A helical glutamate, ringed by side chains from the antibody's heavy chain, was the most distinctive residue of this site on the chromosomal replication initiator DnaA from Sphingopyxis. Around it lay more acidic residues, some basic ones and several leucines.

Target sequence: MTASPLDPRQLARDADAPLAVVRFLFAAAEDDPTLVRLIRGGALDQETVKLRRAIILVSKLHAYASLPQIGRALNRDHSSIQRSLNEAIQMLVEDASFRALCRQIVQTCARFRSAA

Starting Fv: VH: QVQLQESGPGLVKPSETLSLTCTVSGGPMRKRLDSWGWIRQPPGKGLEWIGSISGLLNRYYNPSLKSRVTISVDTSKNQFSLKMNSMTAADTAVYYCARAGYYYDESLGGARYSFFDYWGQGTLVTVSS VL: QSALTQPPSVSGAPGQRVAISCTGSSADIGVGYIVHWYQQLPRTAPKLLIYGASNRASGVPDRFSGSQSGTSASLVITGLQPEDEADYFCQSSDPRTNINVFGTGTKVTVL

Co-folded model of the target and the binder:
Amino acid sequence: MTASPLDPRQLARDADAPLAVVRFLFAAAEDDPTLVRLIRGGALDQETVKLRRAIILVSKLHAYASLPQIGRALNRDHSSIQRSLNEAIQMLVEDASFRALCRQIVQTCARFRSAA
Amino acid sequence: QVQLQESGPGLVKPSETLSLTCTVSGGPMRKRLDSWGWIRQPPGKGLEWIGSISGLLNRYYNPSLKSRVTISVDTSKNQFSLKMNSMTAADTAVYYCARAGYYYDESLGGARYSFFDYWGQGTLVTVSS
Amino acid sequence: QSALTQPPSVSGAPGQRVAISCTGSSADIGVGYIVHWYQQLPRTAPKLLIYGASNRASGVPDRFSGSQSGTSASLVITGLQPEDEADYFCQSSDPRTNINVFGTGTKVTVL
Repeated sequence: MTASPLDPRQLARDADAPLAVVRFLFAAAEDDPTLVRLIRGGALDQETVKLRRAIILVSKLHAYASLPQIGRALNRDHSSIQRSLNEAIQMLVEDASFRALCRQIVQTCARFRSAA
Repeated sequence: QVQLQESGPGLVKPSETLSLTCTVSGGPMRKRLDSWGWIRQPPGKGLEWIGSISGLLNRYYNPSLKSRVTISVDTSKNQFSLKMNSMTAADTAVYYCARAGYYYDESLGGARYSFFDYWGQGTLVTVSS
Repeated sequence: QSALTQPPSVSGAPGQRVAISCTGSSADIGVGYIVHWYQQLPRTAPKLLIYGASNRASGVPDRFSGSQSGTSASLVITGLQPEDEADYFCQSSDPRTNINVFGTGTKVTVL
């Protein structure tokens, strides 16, 4: 099985998820396939949870993606995405490093907006 | 290969603040999953984790030391630092900086566990008047 | 501040087997926690030996092995060699809080 998560277009097709959301995932993971797998997997550590929250927030705000669409990109159901979105909004208010992370993800993906 | 080197004063007076810097070479500090930690070892005794800072700038401190410890990072200089206030003779120790890697196991409910895979050589800090 | 409990010392002749225990409460080693092991040669920094309970770090000989069950972990050295004379520390990692705790340390003496 060579189903590498290194290709955002292939993952978007396989998951039936918006390419823009999958590109936020890869930006958050710094194109590291291990981190893509962790984010899409069950890891509950604070670092991985912070990355998921950032992806969810920026996908909602900048790709206008629905909760089910984001859920397919992150291999999660939409109720889990809603809970994480609520947590991400709170974190955005309270945590300067989280705000910077969200900005960095969006900035990294700015080069794809004109090509989309 | 990642290498770490501690720098700072070897002698600190009681009640003063210890300030140490760790310089990272041989690899980037910018990986989001990597964490950077400080561990100390009083002479002839065991290891005590002081705290860590992640690539996402989350800070984690030993609860017994938290009130007097600050860890910060300067990625532009490939450095992270330790400040420890109100030093006493009991704080005399070799201070190590280290990189934390992680272990991830799907069979354990998807938990991620940190361990320290690269260590500096250590620097002795003596607290004496 | 809790520490993981290790025997202060163990000894063995060259070629023998020694085992080092690392014990704690269920809050330190139990379900949801993983133990790692470090070797500290005299006057040197610690070096990672075993991670994720049983995985050898790069370059570590297969005579070193780790296991974990319940509230206890074990490091076993078979075919003991003179260069194995060192201090050995376990460390637990709490994945929810990222709090780390080291064991009390064990001196291995090769007779």

Every structure and outcome here was computed from models of the interface, and none was measured. Numbering runs sequentially along each chain rather than by an antibody scheme. Binder residues are marked heavy or light, and unmarked residues belong to the target.

That glutamate, E47, began with hydrogen bonds from heavy S54, heavy N58 and heavy Y60 in CDR-H2, while heavy L56 lay against E47, K50, L51 and L101. In CDR-H1, heavy R32 formed a salt bridge with E30. In CDR-H3, heavy E106 paired with R37 and heavy R112 with D45.

The first mutant, heavy S54F/Y60L, underperformed the starting design in silico. Heavy F54 rested against E47 without the serine's hydrogen bond, and heavy L60 only grazed Q46, where the tyrosine had bonded to both Q46 and E47. Heavy L56 also lost hold of E47 and K50, although light R96 gained a backbone hydrogen bond with Q46. Surrounding a carboxylate with nonpolar groups in place of hydroxyls was the likely cost.

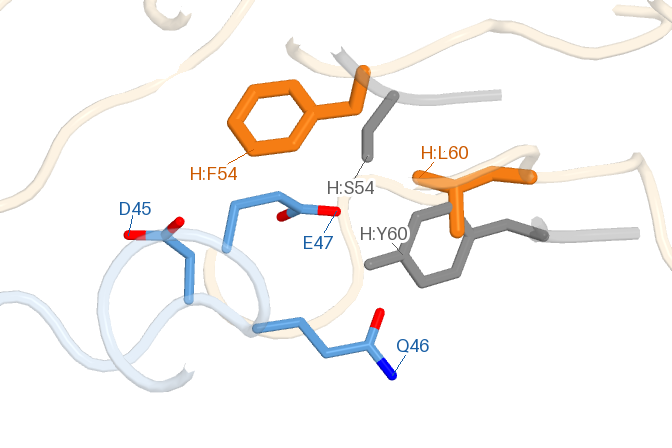
Heavy S54F/Y60L beside target D45, Q46 and E47, with old side chains gray, new ones orange and target residues blue. Dashes in these pictures mark polar contacts in a single prediction; the text goes by what most predictions agree on, which may be fewer bonds.

Heavy L56H/G110E was predicted to be very harmful. The leucine had sat against L51 and L101, and the CDR-H3 glycine had skimmed A43 and L44, but the mutant could not be placed reliably on the target. A polar ring among leucines or a charged side chain in a tight spot could each have been responsible.

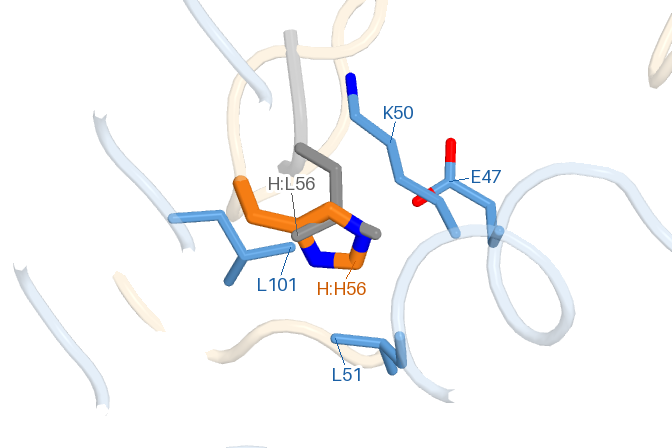
Heavy L56H among target E47, K50, L51 and L101.

Heavy K31R/N58R made a poorer predicted binder. In CDR-H1, heavy R31 found a salt bridge with D32, where the lysine had hardly reached E30. Heavy R58, however, traded the asparagine's hydrogen bonds to E47 and K50 for one to Q46, and its neighbours heavy L56 and heavy L57 came away from L101 and S97. The loosening of CDR-H2 probably outweighed the new charge pair.

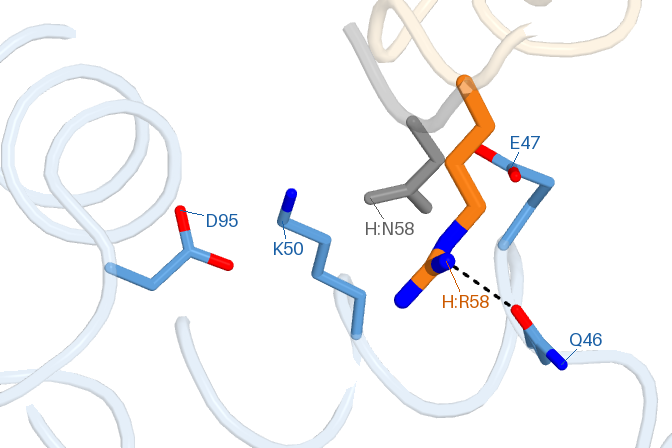
Heavy N58R with target Q46, E47, K50 and D95.

On its own, heavy L56F was expected to hurt. The ring still touched E47 and L51 but lost L101 and K50, including the backbone hydrogen bond to the latter. Heavy N58 also let go of K50, and heavy E106 of R37. A broad, rigid ring apparently fitted this patch less well than an aliphatic chain.

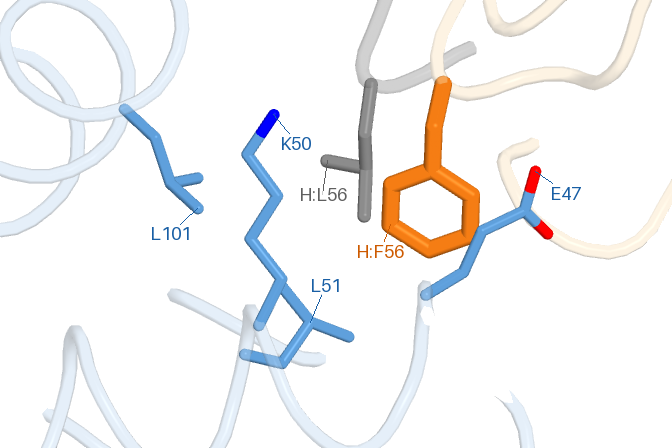
Heavy L56F next to target E47, K50, L51 and L101.

Heavy Y102I, in CDR-H3, outperformed the starting design in silico and became the running best. The tyrosine had only brushed T34, and the isoleucine only brushed T34 and L38, so the contacts did not explain the gain.

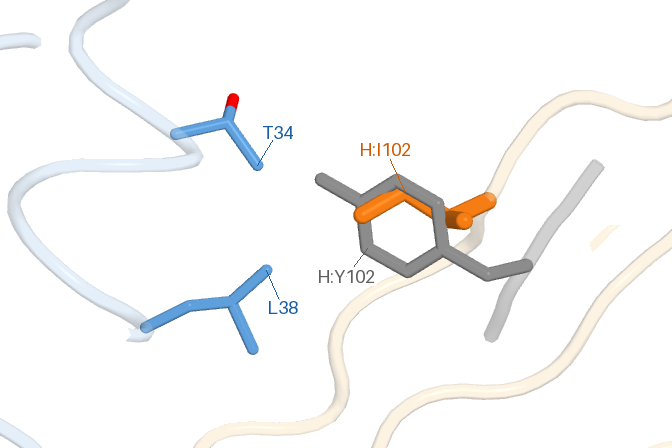
Heavy Y102I near target T34 and L38.

Added to that background, heavy R32G gave a far poorer predicted binder. The arginine had hydrogen-bonded to Q104 and the backbone of A27 and A28, and had held E30 through both side chain and backbone. With glycine, no trustworthy arrangement of the complex emerged. Either the missing side chain or glycine's extra flexibility might have unsettled CDR-H1.

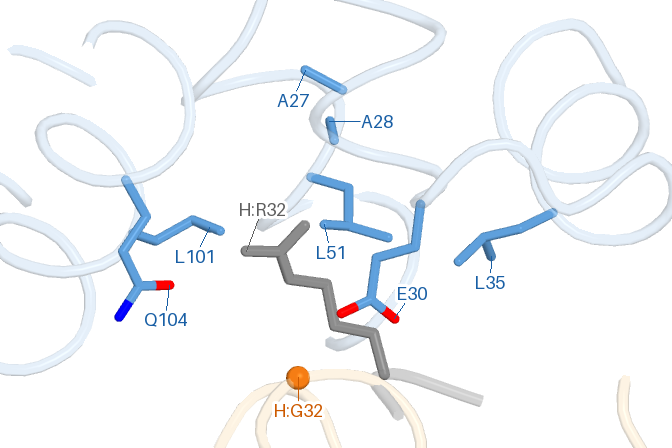
Heavy R32G laid onto the earlier design's pose, with target A27, A28, E30 and Q104 among the residues drawn.

Heavy L56D/Y60F was expected to hurt badly, and it had no dependable bound model. Aspartate put a negative charge where leucine had met L51, L101 and the acidic E47, while phenylalanine removed the hydroxyl available for bonding to Q46 and E47. Both were plausible penalties, and this mutant could not separate them.

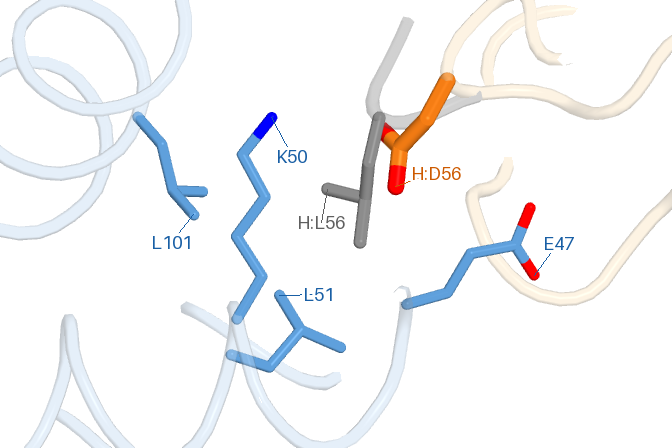
Heavy L56D amid target E47, K50, L51 and L101.

Heavy R32A/L33R was predicted to be helpful, and both mutations were carried forward. Heavy A32 gave up the arginine's side-chain interactions but kept the backbone hydrogen bond to E30. Where the leucine had touched T34 and L35, heavy R33 lay along D32 and L35 and formed a salt bridge with D32. In effect, the loop's positive charge moved along by one residue to a different acidic partner. Arginine at heavy 32 was therefore dispensable, at least with one next door.

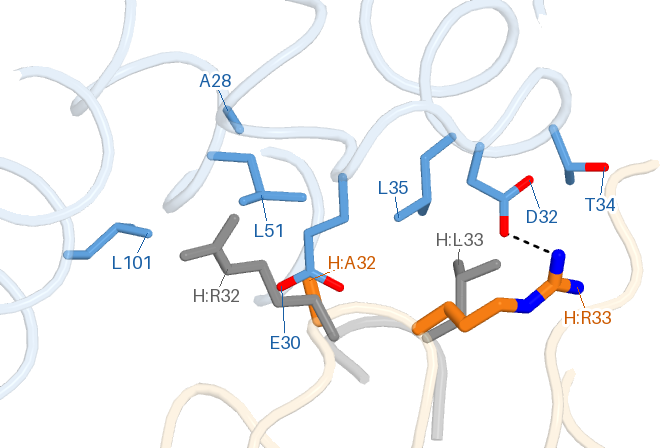
Heavy R32A/L33R with target residues including E30, D32, T34 and L35.

Heavy S35I/Y104P was a better predicted binder and took over as the running best. The CDR-H1 serine had made no consistent contact, whereas heavy I35 reached E47. In CDR-H3, heavy P104 sat against T34 and L38, where the tyrosine had covered R37 and L38. Heavy A32 also settled against E30, while heavy L56 and heavy Y60 lost their packing with E47. The gain may have come from the isoleucine's new contact, a loop stiffened by proline, or both.

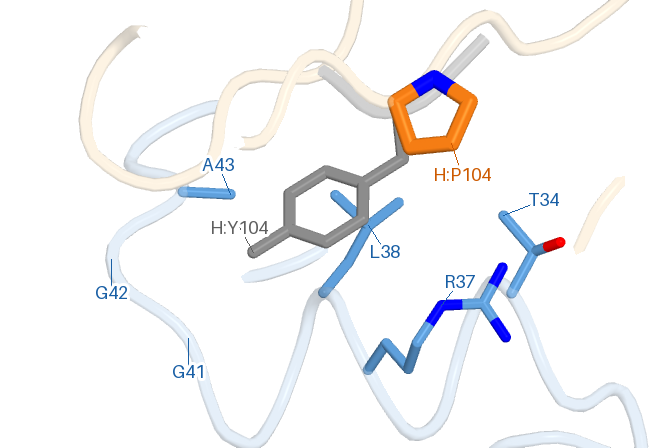
Heavy Y104P beside target T34, R37, L38 and G41 to A43.

Heavy N58S with light P95H underperformed severely in silico. Heavy S58 still hydrogen-bonded to E47 but lacked the asparagine's close packing there, and heavy I35 lost E47 too, although heavy S54 gained packing against it. In CDR-L3, light H95 stayed at the fringe near L44 and D45, much as the proline had near D45. A poorer fit around E47 may have contributed, but the contact changes were modest for so large a drop.

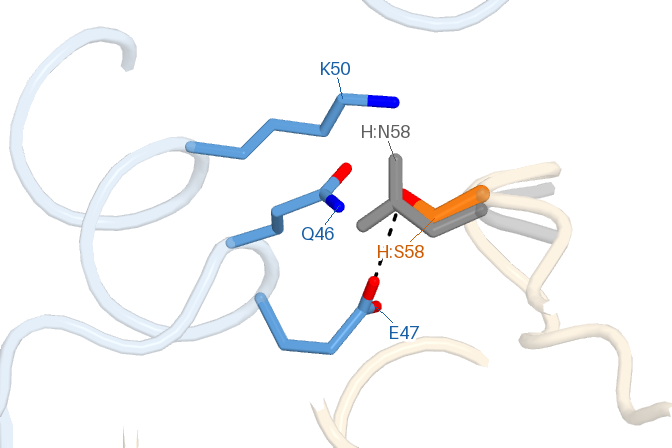
Heavy N58S with target Q46, E47 and K50.

Pairing heavy K31P with light P95L was predicted to be strongly harmful. The lysine's hydrogen bond to Q104 disappeared, leaving heavy P31 with just a glancing touch on E30, and light L95 had no lasting target contact. Adding a proline to one loop and removing one from another could have reshaped either.

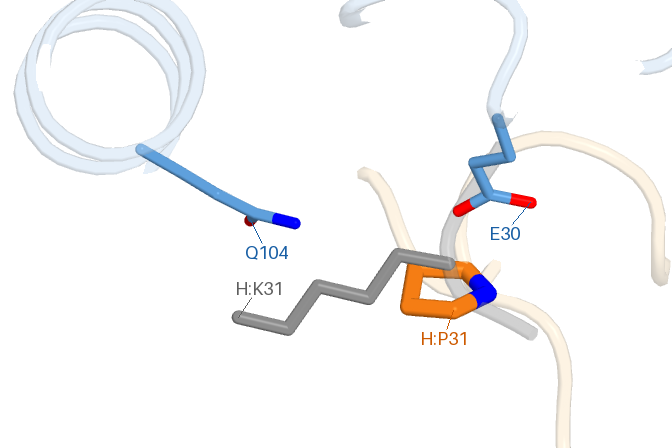
Heavy K31P near target E30 and Q104.

Heavy A32L/P104D was expected to hurt. Heavy L32 kept the backbone bond and packing with E30 but exchanged L51 for A28 and L101. Heavy D104 kept L38, lost T34 and gained a salt bridge with R37. These contacts looked reasonable and did not account for the decline, though crowding in CDR-H1 or the loss of proline's rigidity might have.

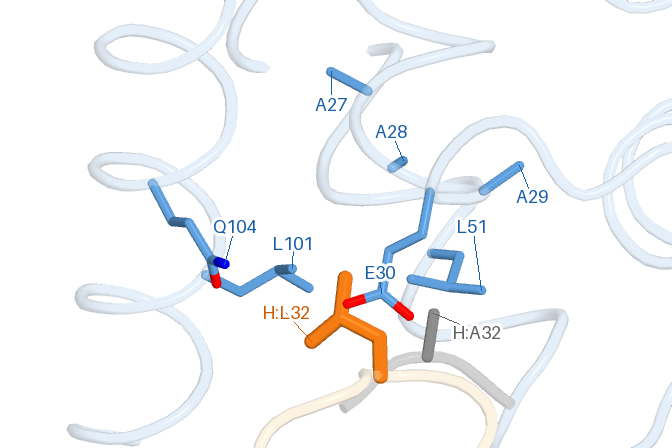
Heavy A32L with target residues including A28, E30, L51 and L101.

The single mutation heavy R33H produced a much poorer predicted binder. Histidine stayed against L35 but lost both the packing and the salt bridge with D32, and heavy A32 no longer nestled against E30. Since histidine is shorter than arginine and mostly uncharged at neutral pH, the result suggested that reaching D32 with a positive charge mattered greatly in this background.

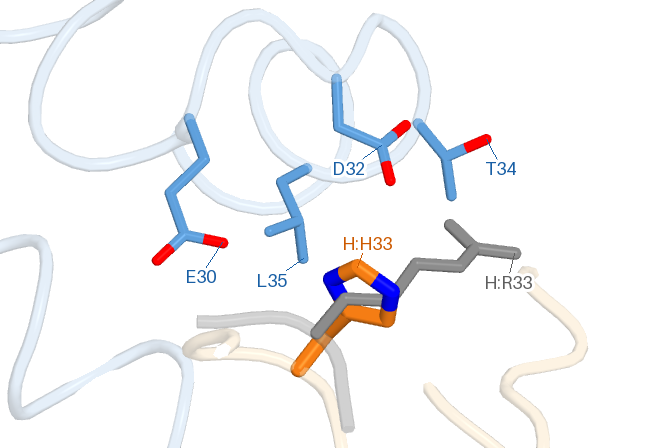
Heavy R33H beside target E30, D32, T34 and L35.

Heavy L56M was predicted to be harmless but no real improvement, so the running best kept its leucine. Methionine preserved the contacts with K50, L51 and L101, and added packing with E47 and a backbone hydrogen bond to S97. A flexible nonpolar chain seemed able to fill the same space about equally well.

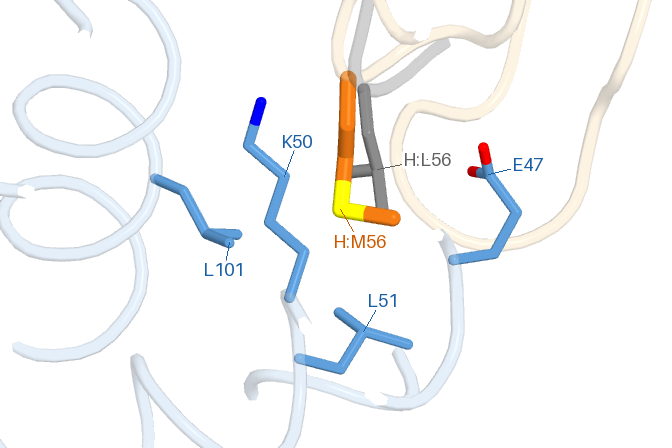
Heavy L56M among target E47, K50, L51 and L101.

The best design overall carried heavy R32A/L33R/S35I/Y102I/Y104P with an unchanged light chain. It was a far better predicted binder than the start, with a confidently modelled interface.

Final Fv: VH: QVQLQESGPGLVKPSETLSLTCTVSGGPMRKARDIWGWIRQPPGKGLEWIGSISGLLNRYYNPSLKSRVTISVDTSKNQFSLKMNSMTAADTAVYYCARAGIYPDESLGGARYSFFDYWGQGTLVTVSS VL: QSALTQPPSVSGAPGQRVAISCTGSSADIGVGYIVHWYQQLPRTAPKLLIYGASNRASGVPDRFSGSQSGTSASLVITGLQPEDEADYFCQSSDPRTNINVFGTGTKVTVL

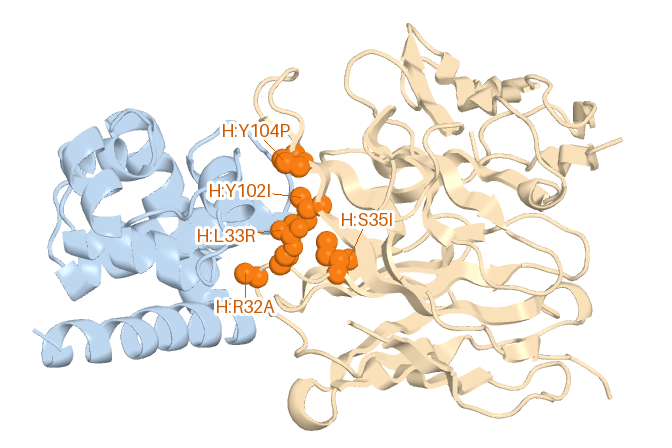
The whole final complex, with the target pale blue, the binder pale orange and the side chains that differ from the start as orange spheres.

For this target, the predictions favored an interface carried by the heavy chain. Around E47, that meant hydrogen-bond donors at heavy 54, 58 and 60 (serine, asparagine and tyrosine), with heavy I35 alongside. The patch formed by K50, L51 and L101 suited leucine or methionine at heavy 56. In CDR-H1, the preferred combination was heavy R33 reaching D32, a small heavy A32 bonding to E30 through its backbone, and heavy K31 meeting Q104. In CDR-H3, it was heavy I102 together with heavy P104 against T34 and L38. Heavy R112 paired with D45, and heavy G109 and heavy G110 bonded to the backbone of G42 and A43, though none of these was tested alone.

The predictions disfavored glycine at heavy 32, histidine at heavy 33 and phenylalanine at heavy 56. Less certainly, because the mutations came in pairs, they also argued against polar or charged residues at heavy 56, disturbing the donors around E47, and replacing light P95 or heavy P104.